How does a small protein hold on to a helical surface where greasy leucines and isoleucines alternate with polar glutamines and charged lysines? It has to cover the hydrocarbon without stranding the polar groups. The target here is a CopG-family ribbon-helix-helix protein from Selenomonadaceae, possibly just one domain of it, and the binder is a three-helix protein of 79 residues. Every structure and binding effect below is a computational prediction, not a measurement.

Target sequence: MERFTFRMSYAEKERLEKMAASNNKNLSAFVRELLFADGSIQNKIDFYANINQKIEALQKQGLITNQIIYQLLVKTIGTTDAENIIEQIEKYVTEQ

Starting binder, the first lead: MNLLEAIERYEEVNKKIEESGITEESSLSDDIEMLKLILEHVALSGIVFGGPKGQRESAAKYEILSKVLKKLEERKAAQ

The predicted pose of the binder on its target:
């Protein structure tokens, strides 16, 4: 097997390592899949397009689930406490 | 867990949540199990929607809702 090496920033390497770990692969295997899976830039473009379409559909599903979360909280802990919980979550998300 | 696995699990968990729903007839045990599904959904959202903002939102929701789960479990134990 031939060796291929190239330089990258520390931040780029960390990002690749995290992505590889998220896919249960060592760095080398993950990079090979990104570069050579199916062998073309068009295949990579199609892959990311399919993922983006899926994520958009999942975002719509997540909005429905948020309604169910609110309903569960109101039922189990009451409206006042449910609204406090939602407010706490929103505060975390909109932090500085 | 990789992104594709997380997407599949997220869809599966969404389906379970929507199929079960919340009704006035559900028991405390049913509501606890639903909240556990919701917590799994929150954790998966951090993986699926990614980025530092998405991960912070997922972690905050998980921590806050985990406290609600603990309260419900204590309520059940007191029955």
């Amino acid at each position: 097997m031939e060796r291929f090496t190239f330089r990258m920033s520390y931040a780029e390497k960390e990002r690749l390592e995290k992505m590889a770990a998220s896919n249960n692969k060592n760095l080398s295997a993950f990079v090979r899949e990104l570069l050579f899976a199916d062998g073309s830039i068009q295949n990579k473009i199609d892959f990311y397009a399919n993922i983006n379409q899926k994520i958009e559909a999942l975002q719509k599903q997540g909005l429905i689930t948020n309604q169910i979360i609110y309903q569960l909280l109101v039922k189990t802990i009451g409206t006042t406490d449910a609204e406090n919980i939602i407010e706490q979550i929103e505060k975390y998300v909109t932090e500085q | 867990m990789n992104l594709l696995e997380a997407i599949e699990r997220y869809e599966e968990v969404n389906k379970k949540i929507e199929e079960s729903g919340i009704t006035e007839e559900s028991s405390l045990s049913d509501d606890i199990e639903m909240l556990k599904l919701i917590l799994e959904h929150v954790a998966l959202s951090g993986i699926v929607f990614g980025g530092p903002k998405g991960q912070r939102e997922s972690a905050a929701k998980y921590e806050i809702l985990s406290k609600v789960l603990k309260k419900l479990e204590e309520r059940k134990a007191a029955q």

Mutations are always in the binder, and each trial is compared with the current lead.

## Trial 1

What does E11I+E24D+R75N do, spanning helix 1, the following loop and helix 3?

It is predicted to impair binding severely. In the current lead, E11 forms a salt bridge with target K54, E24 grazes target K75, and R75 hydrogen-bonds to the backbone of target T76. The variant cannot be placed reliably; losing these polar links is a plausible cause.

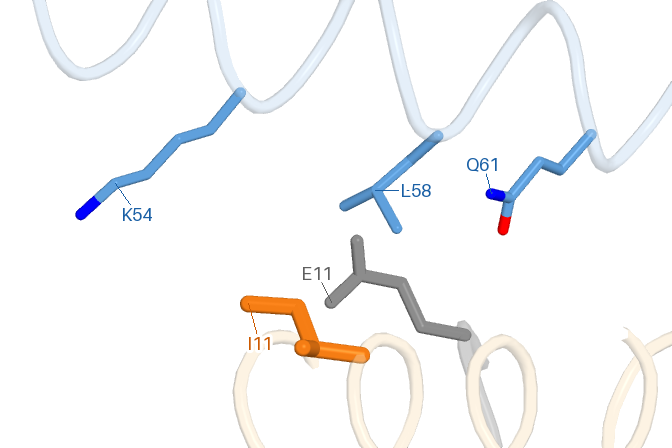
E11I near target K54, L58 and Q61, with the old side chain gray, the new one orange and target residues blue. These views use one predicted model apiece and draw its polar contacts as dashes; a bond that most other predictions lack is treated as absent in the text.

## Trial 2

How does E18S+E24R+D31A fare?

The combination is predicted to be harmful. Binder E18 leans on target I64, while D31, in helix 2, touches target L72 and T76 and pairs with K75. Alanine cannot keep that salt bridge, though with three mutations and an uncertain pose, the cause stays open.

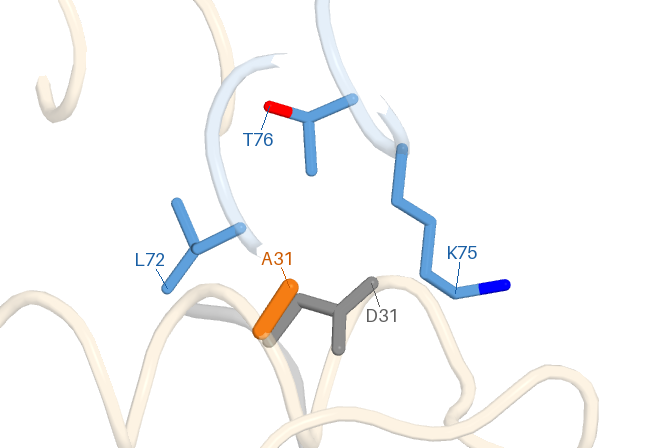
D31A near target L72, K75 and T76.

## Trial 3

What happens with E24T+D31E+K61E?

Binding is predicted to be impaired, and no dependable pose emerges. D31E keeps its charge but lengthens the reach toward target K75, while K61E reverses a helix 3 charge beside target I89. Either could be responsible, as could E24T.

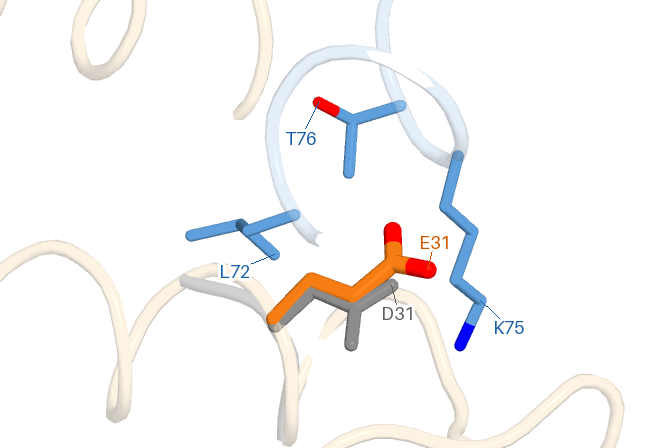
D31E, overlaid on the earlier pose, near target L72, K75 and T76.

## Trial 4

Does E63D, in helix 3, matter?

It is predicted to be harmless. Neither side chain touches the target consistently. Elsewhere, binder E18 loses contact with target I64 at no apparent cost.

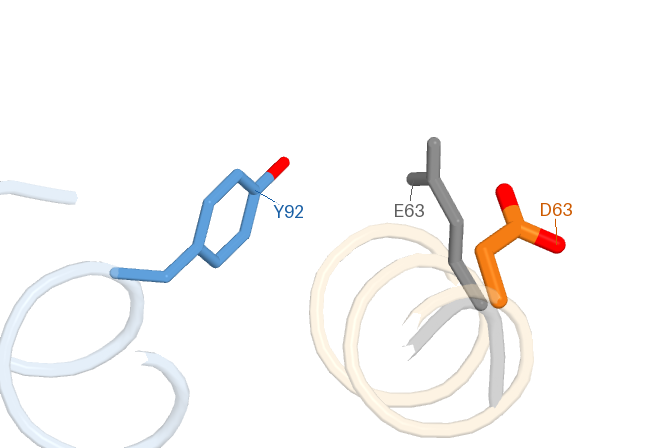
E63D with target Y92.

## Trial 5

What follows from I38L+E57R+E63K?

Little change in binding is predicted. In helix 2, L38 keeps isoleucine's contact with target I69 and adds I68, while R57 rests against target V93 as glutamate did. New hydrogen bonds appear elsewhere, yet bring no net gain.

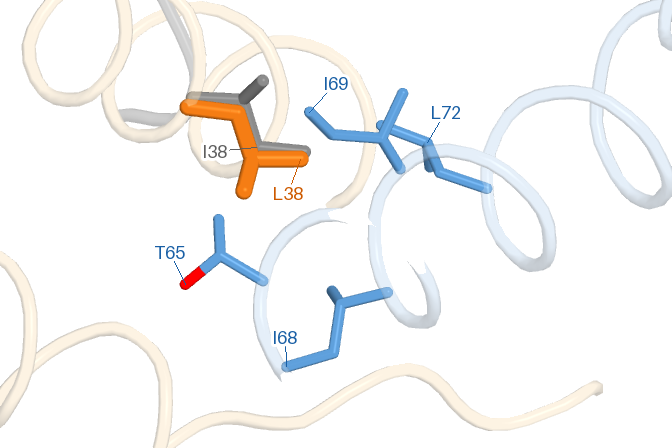
I38L near target T65, I68, I69 and L72.

## Trial 6

How does the binder respond to E18I+S26N+L72D?

The set is predicted to impair binding. Binder S26 normally hydrogen-bonds to target K75, and binder L72 lies against target T76. Putting a charge in place of that leucine may be costly, but the pose is too uncertain to tell.

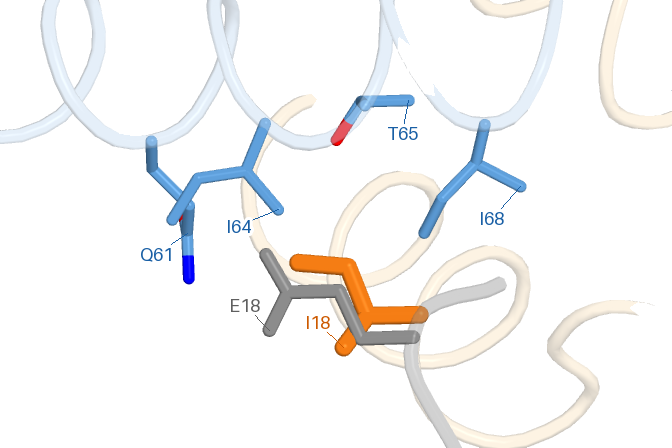
E18I near target Q61, I64, T65 and I68.

## Trial 7

What does E18D do alone?

The shortening is predicted to be harmless. Glutamate rests against target I64, whereas aspartate only brushes I64 and I68, suggesting that the original contact contributes little.

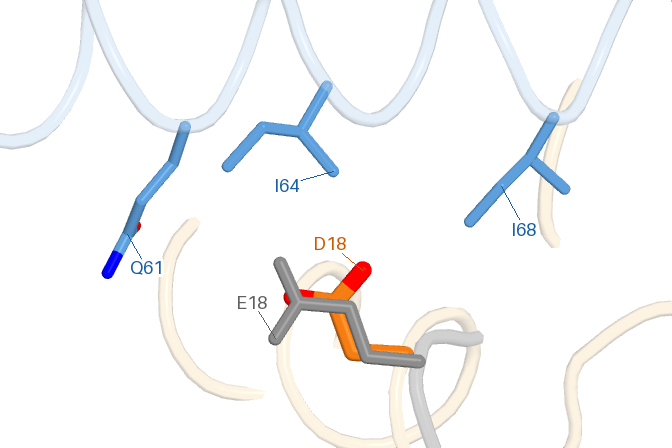
E18D near target Q61, I64 and I68.

## Trial 8

What is the effect of E5R+I38K+F49K?

Together they are predicted to be harmful, leaving the pose unresolved. E5 has no regular partner, but I38 covers target I69, and F49 covers target I55, L58 and Q59. Lysines probably suit these largely greasy patches poorly, since burying a charge means stripping away its water.

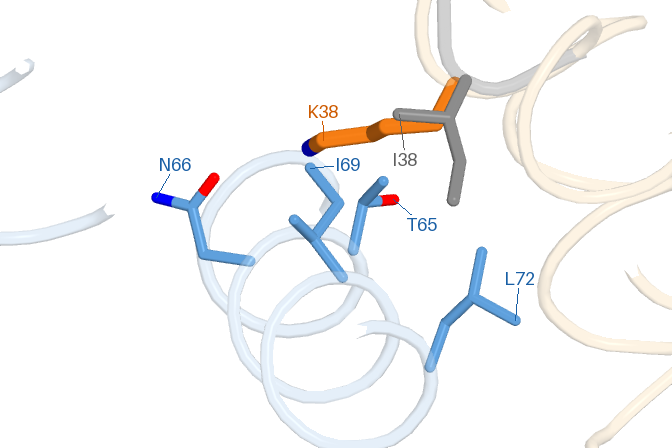
I38K, overlaid on the earlier pose, near target T65, N66, I69 and L72.

## Trial 9

Does L35F, in helix 2, shift binding?

It is predicted to be neutral. The ring retains leucine's contact with target L72 and also reaches L73. There seems to be room for extra bulk, but no reward.

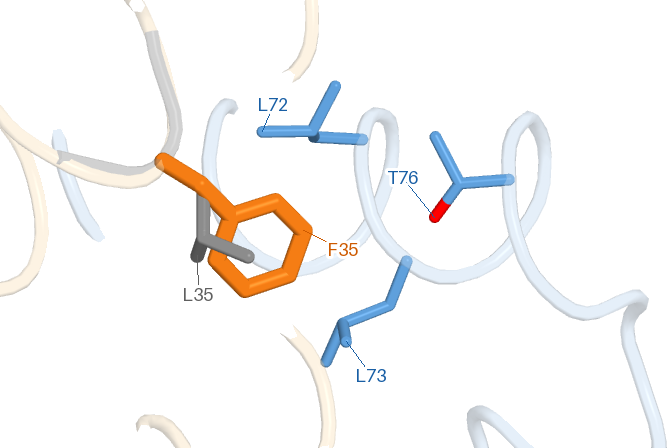
L35F, with the old binder overlaid on the new pose, near target L72, L73 and T76.

## Trial 10

What comes of L72N, in helix 3?

This mutation is predicted to impair binding, and the variant has no trustworthy pose. Binder L72 ordinarily sits against target T76. Asparagine is similar in size but polar, so the position probably needs a nonpolar side chain, which also fits the trial containing L72D.

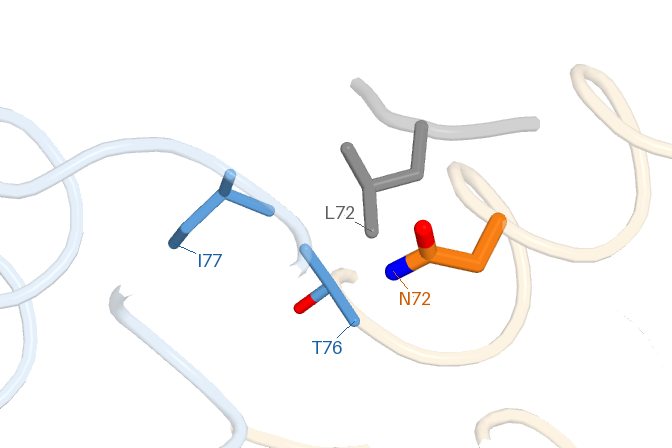
L72N near target T76 and I77.

## Trial 11

How does S26W, in the loop, turn out?

The swap is predicted to be harmless. Tryptophan gives up serine's side-chain hydrogen bond to target K75, but the backbone hydrogen bond survives. The hydroxyl appears dispensable.

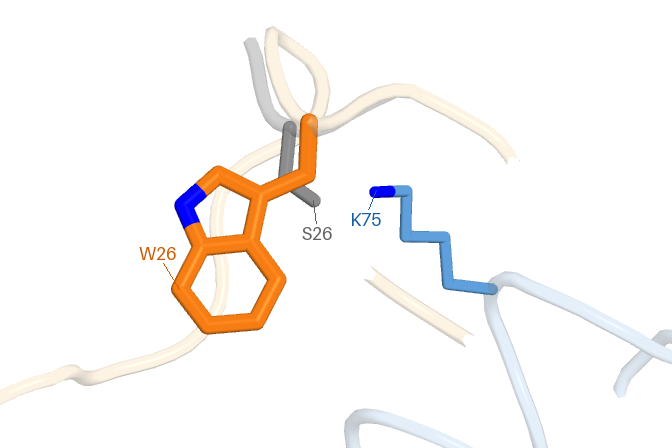
S26W beside target K75.

## Trial 12

Where does M1N+D31F+R75H leave the binder?

It is predicted to be very harmful, with no reliable pose. M1 has no lasting target contact, but F31 cannot form a salt bridge with target K75, and H75 may be too short to reach the target's T76 backbone. Their separate effects are unknown.

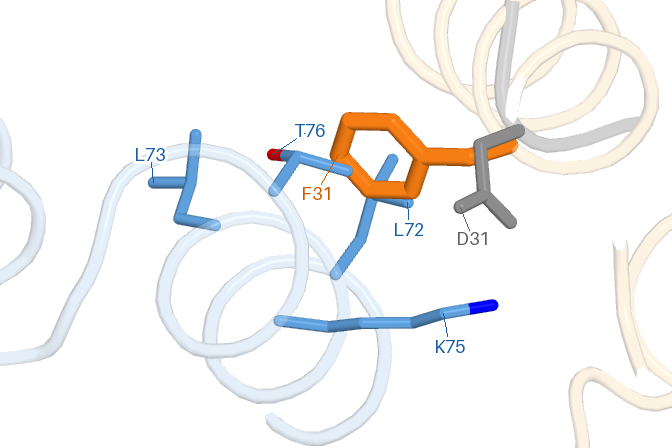
D31F, overlaid on the earlier pose, near target L72, L73, K75 and T76.

## Trial 13

What does E57I, in helix 3, change?

It is predicted to improve binding, and becomes the current lead. Isoleucine meets target V93 as glutamate did, while binder K53 and R56 gain hydrogen bonds to target Q96. A nonpolar side chain plausibly suits valine better than a charged one, consistent with the lack of gain in the E57R trial.

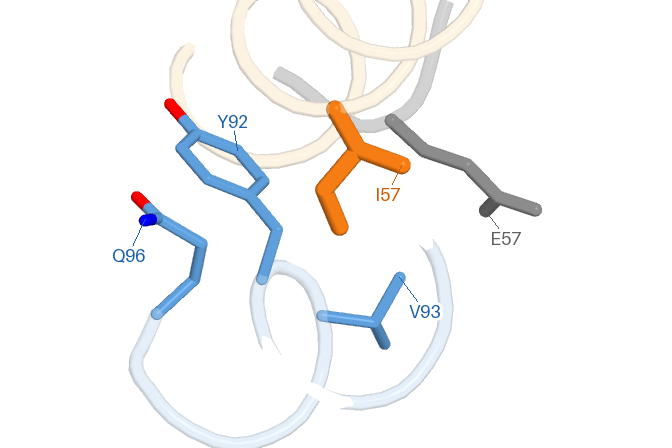
E57I near target Y92, V93 and Q96.

## Trial 14

What about E18R+H41Q, in helices 1 and 2?

The pair is predicted to be very helpful and joins E57I in the current lead. R18 still touches target I64, and Q41 still touches target T65. Binder E11 gains a hydrogen bond to target Q61, while I7 and F49 lose some packing. These contacts do not explain so large a gain, and neither mutation can claim it alone.

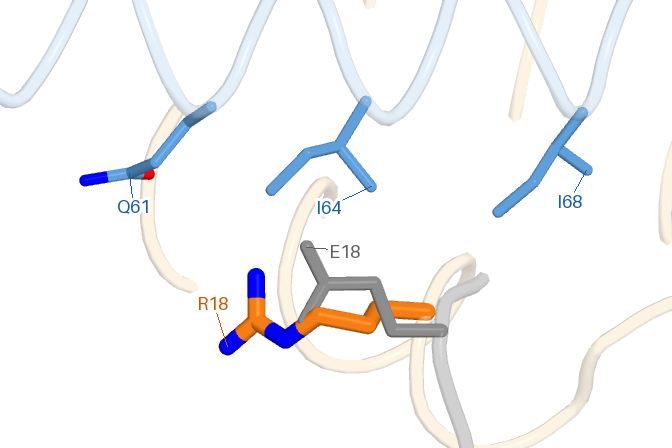
E18R near target Q61, I64 and I68.

## Trial 15

How does L4E+Y10H+V42I compare?

Binding is predicted to be impaired. E4 brings a charge against target F47, H10 keeps tyrosine's contact with target L58 using a smaller ring, and I42 makes no consistent contact. Binder E11 and N14 lose hydrogen bonds to target Q61 and T65, respectively, perhaps outweighing gains at binder I7 and Q41.

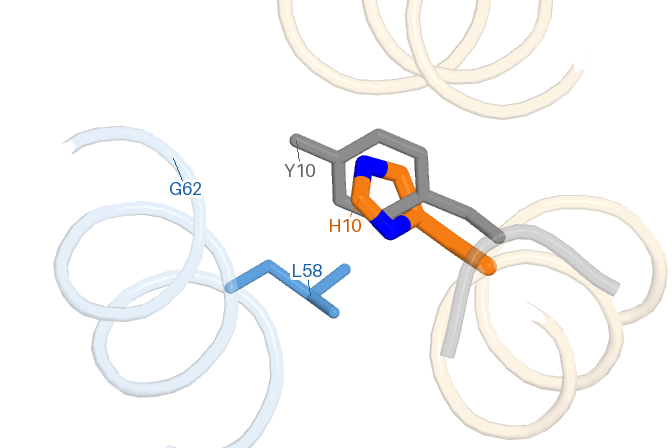
Y10H near target L58 and G62.

## Trial 16

What results from N14F+V42I+K61R?

The trio is predicted to be helpful and is carried into the current lead. In helix 1, F14 trades asparagine's hydrogen bonds to target Q61 and T65 for ring contact with Q61 and I64. R61 stays against target I89 and adds a hydrogen bond to N66, while I42 just skims target I69. Binder Y10 also gains hydrogen bonds to the target backbone. Any of these could contribute.

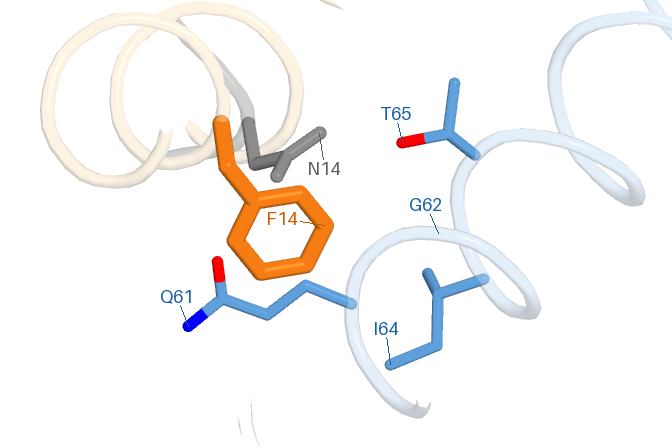
N14F near target Q61, G62, I64 and T65.

## Trial 17

What is the effect of F14W+I22Q+T23P?

The set is predicted to impair binding. W14 keeps the contacts with target Q61 and I64, and P23 preserves the loop's backbone bond to target K75. However, Q22 abandons isoleucine's contact with target L72, and binder I17 slips off target I68. Lost nonpolar coverage may be the cause.

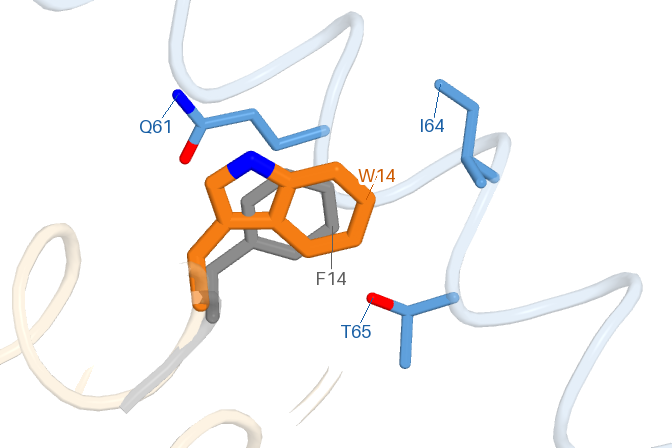
F14W near target Q61, I64 and T65.

## What the target wants

The best design carries N14F+E18R+H41Q+V42I+E57I+K61R. It is predicted to bind far better than the start, with a confidently modelled interface.

Final sequence: MNLLEAIERYEEVFKKIRESGITEESSLSDDIEMLKLILEQIALSGIVFGGPKGQRISAARYEILSKVLKKLEERKAAQ

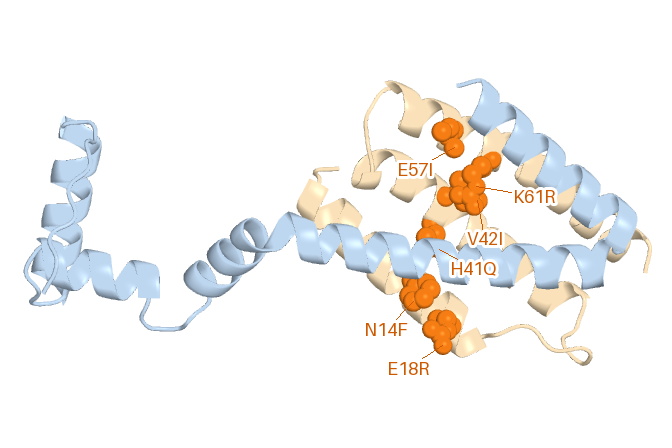
The final complex, with the target pale blue, the binder pale orange and side chains that differ from the start as orange spheres.

The predictions favor nonpolar coverage along the target's helices. Binder I7, Y10 and F49 surround target L58; F14 meets target I64; I22, L35 and I38 cover target L72 and I69; and binder I64, L65 and V68 cover target L73, I85 and I89. The clearest single-mutation evidence supports isoleucine at binder 57, against target V93, and leucine at binder 72, against target T76.

They also favor keeping polar partners around that core: binder E11 and D31 for target K54 and K75, the loop backbone for target K75, and binder Q41, R61 and R75 for target T65, N66 and the T76 backbone. R18 is worth keeping with Q41, though it has no steady contact in the final model.

Avoid a polar residue at binder 72. More tentatively, since these were changed only in combination, avoid lysine at 38 and 49 and replacements for D31 or R75. Binder positions 26, 35 and 63 tolerate the substitutions tried singly, with no predicted gain.